Student: The target is the addiction module toxin RelE from Candidatus Roizmanbacteria: MRITLSSRAKKELKKIQKIDQISLVKKLKSLTDPSLQKKGEKLTGYSDMFRVRVGDYRIVYKEMKGEVYIVLIGHRKDIYQLLRQFFN

The starting nanobody, numbered sequentially along its chain, is: QVQLQESGGGLVQPGGSLRLSCAASGFTFRKYNMYWVRQAPEKGLEWVSTIRGGSDTSYYKDSVKGRFTVSRDNAKNTLYLQMNSLKPEDAAQYYCATIDFDGPGVDLYRGQGTQVTVSS

Tutor: All structures and binding effects here are computed, not measured.

Student: The first candidate has tyrosine in place of Phe101, a CDR3 residue that lies against the target's Lys10, Leu13 and Lys14 and hydrogen-bonds to Lys10 through its backbone. Is it predicted to be worth keeping?

Tutor: No, predicted binding declines. No reliable bound structure emerges, so contacts cannot explain the cost of the added hydroxyl.

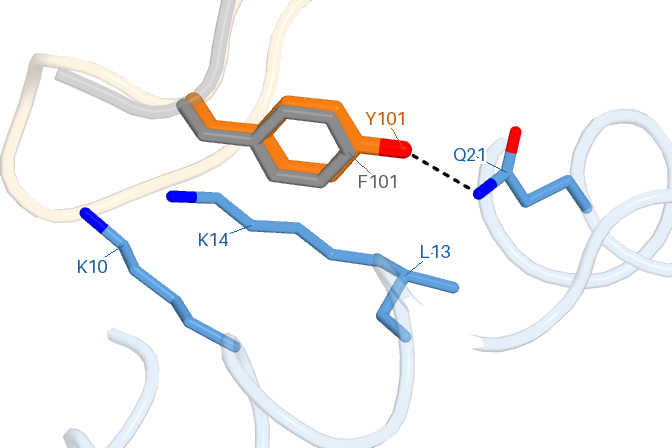
Tyrosine (orange) in place of Phe101 (gray), with the target's Lys10, Leu13, Lys14 and Gln21 in blue. These views use one predicted model apiece and draw its polar contacts as dashes; the text follows the consensus of the predictions, so the two can differ.

Student: The backbone of the binder's Gly103 also bonds to target Lys10. Will arginine in its place let the modelled binder engage more strongly?

Tutor: No, less strongly, and its predicted placement is uncertain. The loop may need glycine's flexibility, or the lysine may repel another positive charge.

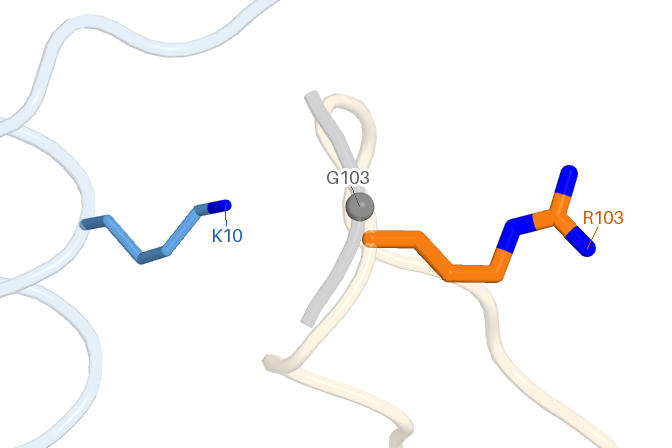
Arginine in place of Gly103, beside the target's Lys10.

Student: Pro104 in CDR3 makes a backbone-to-backbone hydrogen bond with target Leu5. With aspartate in its place, is predicted binding more or less avid?

Tutor: Less avid, it seems, with no dependable model of the complex. Proline's ring restricts the backbone and may hold the loop in shape against the target's strand.

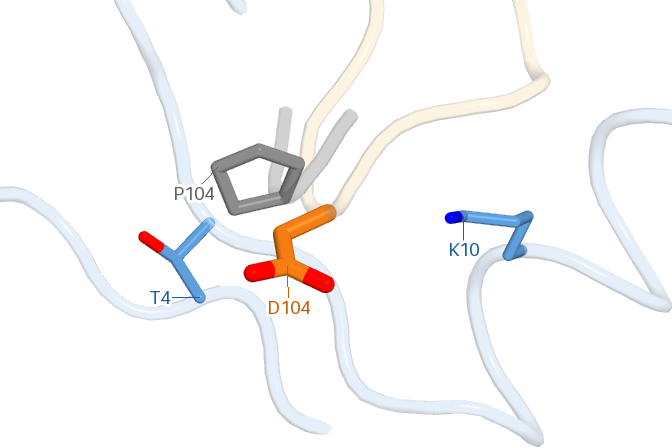
Aspartate in place of Pro104, near the target's Thr4 and Lys10.

Student: Arg52 in CDR2 only grazes target Gln17. Would glutamate in its place be worth adopting?

Tutor: Yes, predicted binding improves, and this becomes the current lead. Glu52 rests against target Lys18 and forms a salt bridge with it, so reversing the charge probably turns repulsion into attraction. The binder's Thr50 also gains contact with that lysine, and its Val37 with target Ile22.

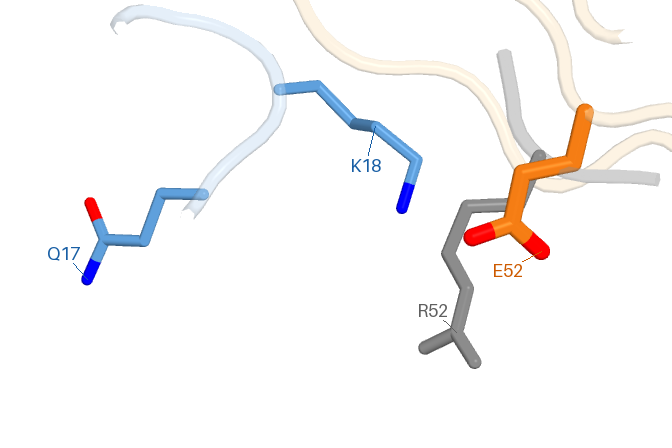
Glutamate in place of Arg52, with the target's Gln17 and Lys18.

Student: In this lead, the binder's Phe101 still meets target Lys10, Leu13 and Lys14. Will tyrosine in its place strengthen predicted binding here?

Tutor: No, it is expected to weaken it. Tyrosine keeps those contacts and adds a hydrogen bond to target Gln21, so the contacts do not account for the decline.

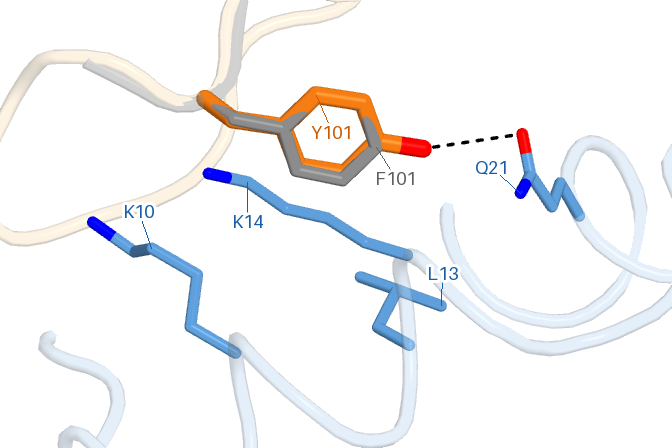
Tyrosine in place of Phe101, among the target's Lys10, Leu13, Lys14 and Gln21.

Student: Take leucine in place of that same Phe101, plus isoleucine in place of Leu108, which brushes target Ile22, Val25 and Lys26. Does the modelled binder hold on more or less avidly?

Tutor: Far less avidly, it seems, and it finds no clear position. Leucine may fill the aromatic ring's space poorly, but either substitution could be responsible.

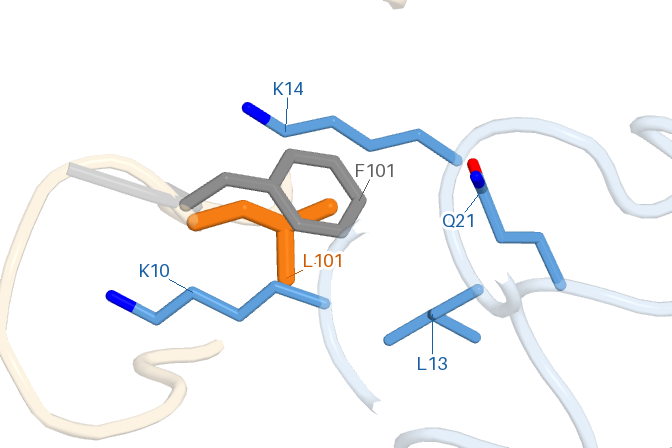
Leucine in place of Phe101, with the target's Lys10, Leu13, Lys14 and Gln21.

Student: Would leucine in place of Pro104, the backbone partner of target Leu5, be worth keeping?

Tutor: No, computed binding drops sharply, leaving the complex poorly defined. A hydrophobic replacement fails as a charged one does, which suggests that proline's shape is what matters.

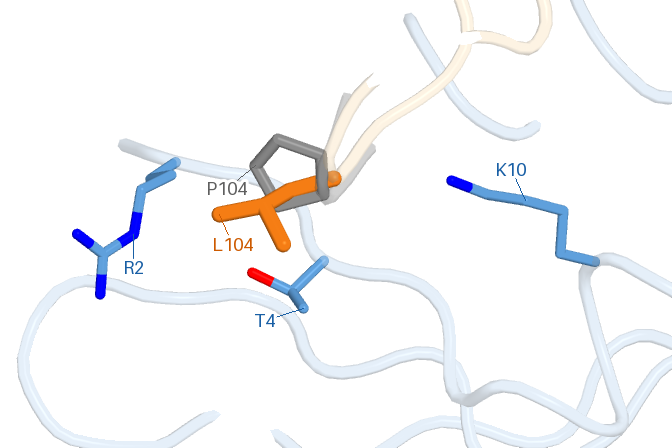
Leucine in place of Pro104, near the target's Arg2, Thr4 and Lys10.

Student: Tyr59 in CDR2 leans on target Lys18. Is histidine in its place expected to make the binder engage more strongly?

Tutor: Yes, more strongly by prediction, so His59 joins Glu52 in the current lead. It leans on the same lysine, so the contacts leave the gain unexplained; perhaps the smaller ring fits better.

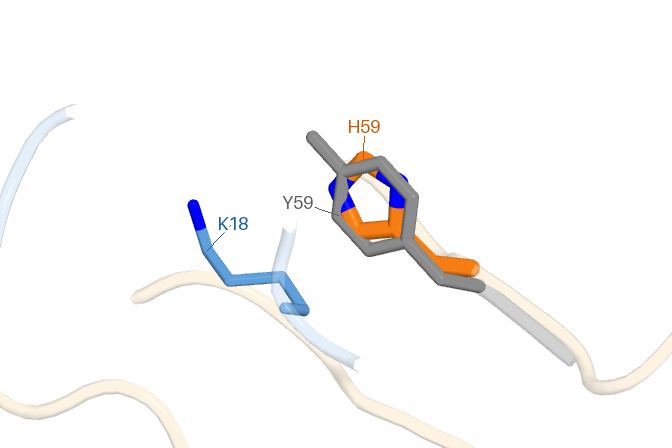
Histidine in place of Tyr59, beside the target's Lys18.

Student: The binder's Phe101 now touches target Leu13 and Lys14 and keeps its backbone bond to Lys10. With tyrosine in its place, is computed binding more or less avid?

Tutor: Much less avid, apparently, and there is no trustworthy modelled structure to show why. Burying a polar hydroxyl may be costly in this setting.

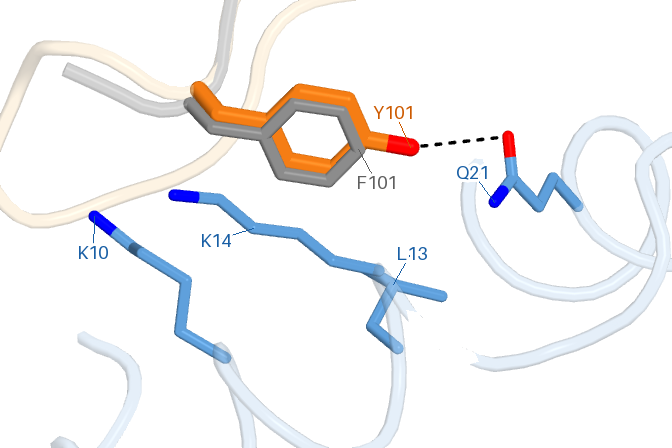
Tyrosine in place of Phe101, shown with the target's Lys10, Leu13, Lys14 and Gln21.

Student: Suppose tyrosine in place of Phe101 comes with aspartate in place of Asn33, a CDR1 residue that hardly reaches target Lys18. Would the pair be worth adopting?

Tutor: Yes, predicted binding improves, and both enter the current lead. Asp33 forms a salt bridge with target Lys18, while Glu52 loses its own. Tyr101 keeps phenylalanine's contacts and hydrogen-bonds to target Gln21, which the binder's Tyr35 now touches without a hydrogen bond. The binder's Val106 loses contact with target Leu5.

Only Asp33 separates this candidate from the previous one, so its salt bridge probably drives the recovery. Whether tyrosine beats phenylalanine alongside Asp33 is unknown.

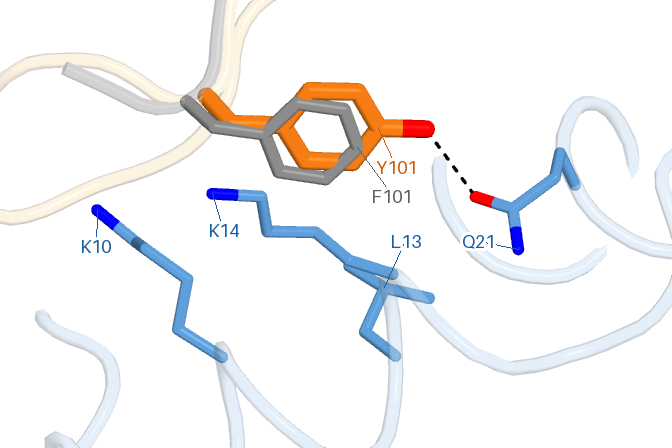
Tyrosine in place of Phe101 in the paired candidate, with the target's Lys10, Leu13, Lys14 and Gln21.

Student: Next comes aspartate in place of Glu52, which still lies against target Lys18, with threonine in place of Ser58, a CDR2 residue lacking any lasting target contact. Will they strengthen predicted binding?

Tutor: No, it comes out far weaker, although Asp52 forms a salt bridge with that lysine. The binder's Tyr35 shifts to touch Lys18 and hydrogen-bond to Gln21 on the target, its Val106 regains target Leu5, and its Val37 loses target Ile22. The shorter acid might pull the interface out of alignment, but threonine's part cannot be separated.

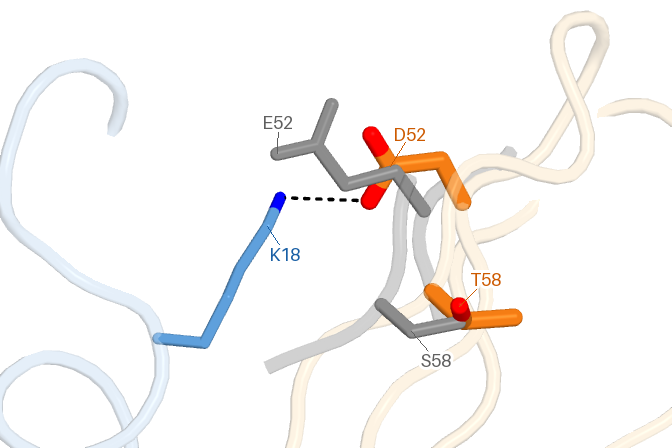
Aspartate in place of Glu52 and threonine in place of Ser58, with the target's Lys18.

Student: Consider lysine in place of Tyr35, which sits against target Gln21 and Ile22, and aspartate in place of Val106, which covers target Val25. Is modelled binding more or less avid?

Tutor: Far less avid, it seems, with no convincing bound arrangement. Both put charges against hydrophobic parts of the target's helix, where shedding water is probably costly. Either or both may be to blame.

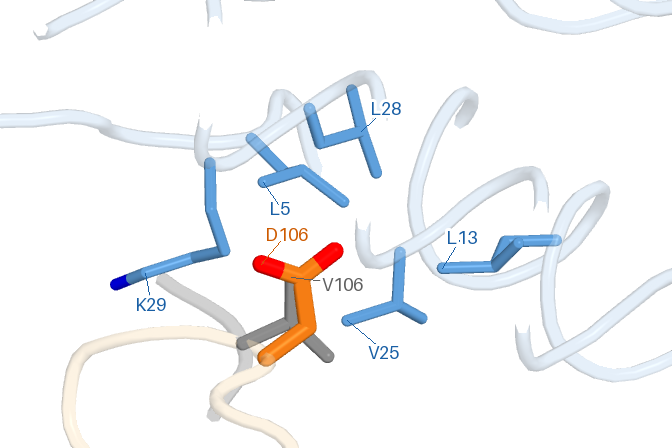
Aspartate in place of Val106, overlaid on the current lead's pose, with the target's Leu5, Leu13, Val25, Leu28 and Lys29.

Student: What about tryptophan in place of Asp33, the salt-bridge partner of target Lys18, with methionine in place of Tyr101, which meets target Lys10, Leu13, Lys14 and Gln21? Are they worth keeping?

Tutor: No, predicted binding falls steeply, and the new contacts are uncertain. The pair removes a negative charge at one site and an aromatic ring at the other, and either loss could matter.

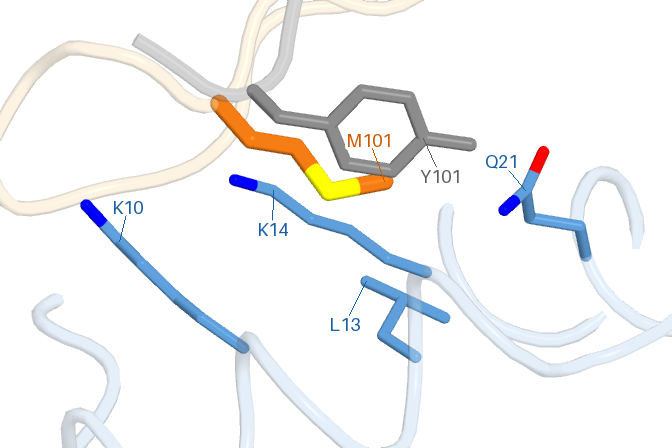
Methionine in place of Tyr101, with the target's Lys10, Leu13, Lys14 and Gln21.

Student: At that same site, will glutamine in place of Tyr101, on its own, let the modelled binder engage more strongly?

Tutor: No, far less strongly, and the model gives no settled orientation. Glutamine can hydrogen-bond, but it probably cannot replace a broad ring against target Leu13 and the hydrocarbon stem of Lys14.

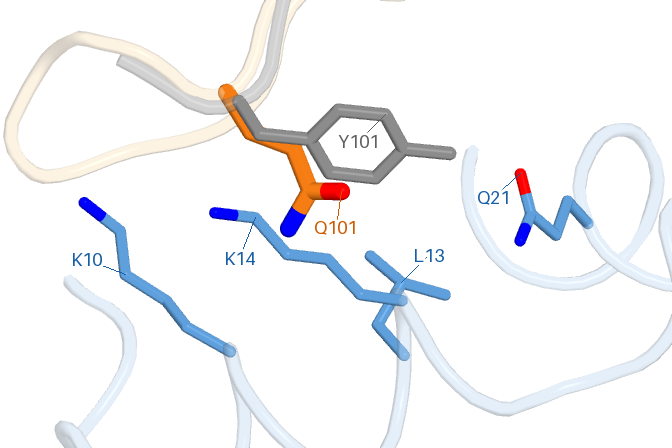
Glutamine in place of Tyr101, with the target's Lys10, Leu13, Lys14 and Gln21.

Student: The binder's Pro104 still pairs with the backbone of target Leu5. With threonine in its place, is predicted binding more or less avid?

Tutor: Much less avid, it appears, though the modelled backbone bond survives. The binder's Asp33 and Val106 gain packing against target Lys18 and Leu5 respectively, while its Tyr35 leaves target Gln21. These shifts hardly explain the drop, but lost rigidity would fit all three replacements of this proline.

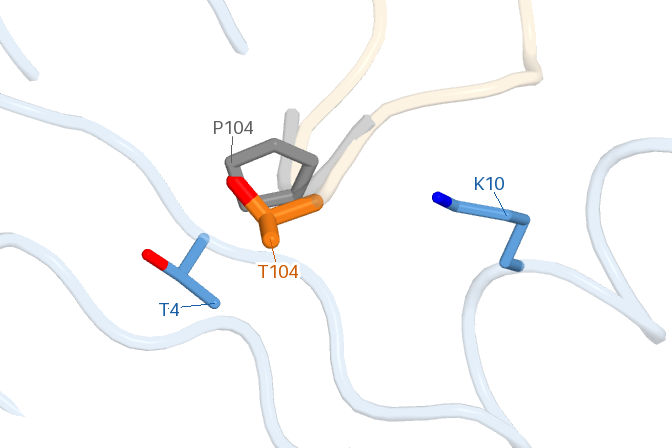
Threonine in place of Pro104, near the target's Thr4 and Lys10.

Student: Would aspartate in place of His59, which rests on target Lys18, be worth adopting?

Tutor: No, computed binding declines greatly. Asp59 makes no stable contact with the target. The binder's Val37 loses target Ile22, its Tyr35 moves from target Gln21 to Lys18, and its Val106 regains target Leu5. Position 59 seems to need a ring that reaches the lysine more than it needs a negative charge.

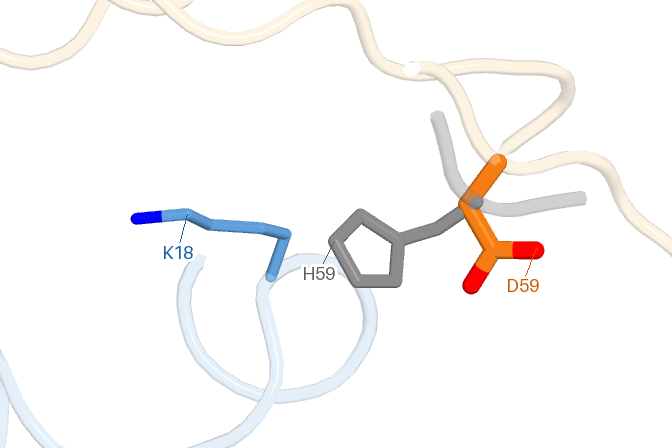
Aspartate in place of His59, with the target's Lys18.

Student: Which design ranks best overall?

Tutor: The one with aspartate in place of Asn33, glutamate in place of Arg52, histidine in place of Tyr59 and tyrosine in place of Phe101. It is predicted to bind far better than the start, and its interface is modelled with confidence.

Its sequence is: QVQLQESGGGLVQPGGSLRLSCAASGFTFRKYDMYWVRQAPEKGLEWVSTIEGGSDTSHYKDSVKGRFTVSRDNAKNTLYLQMNSLKPEDAAQYYCATIDYDGPGVDLYRGQGTQVTVSS

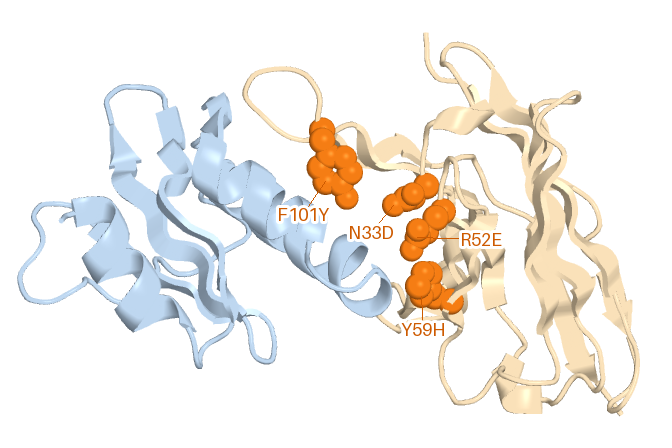
The whole final complex, with the target pale blue, the binder pale orange and the side chains that differ from the start as orange spheres.

Student: What does this target want from a binder?

Tutor: Around target Lys18, the predictions favor the binder's acidic Asp33 and Glu52 together with the ring of His59. In CDR3, they favor an aromatic ring at 101 against target Leu13 and Lys14, with tyrosine succeeding only alongside Asp33. They also favor Pro104 for pairing with the backbone of target Leu5, and glycine at 103, whose backbone, like that of Gly105, bonds to target Lys10.

In the best model, the binder's Tyr35, Val37, Trp47, Ile99 and Val106 cover the target's hydrophobic Ile19, Ile22 and Val25, and its Asp107 forms a salt bridge with target Lys29. The predictions argue against putting charges on that hydrophobic patch, replacing the proline, or giving up the rings at 59 and 101. An extra hydrogen bond or salt bridge does not by itself ensure better predicted binding.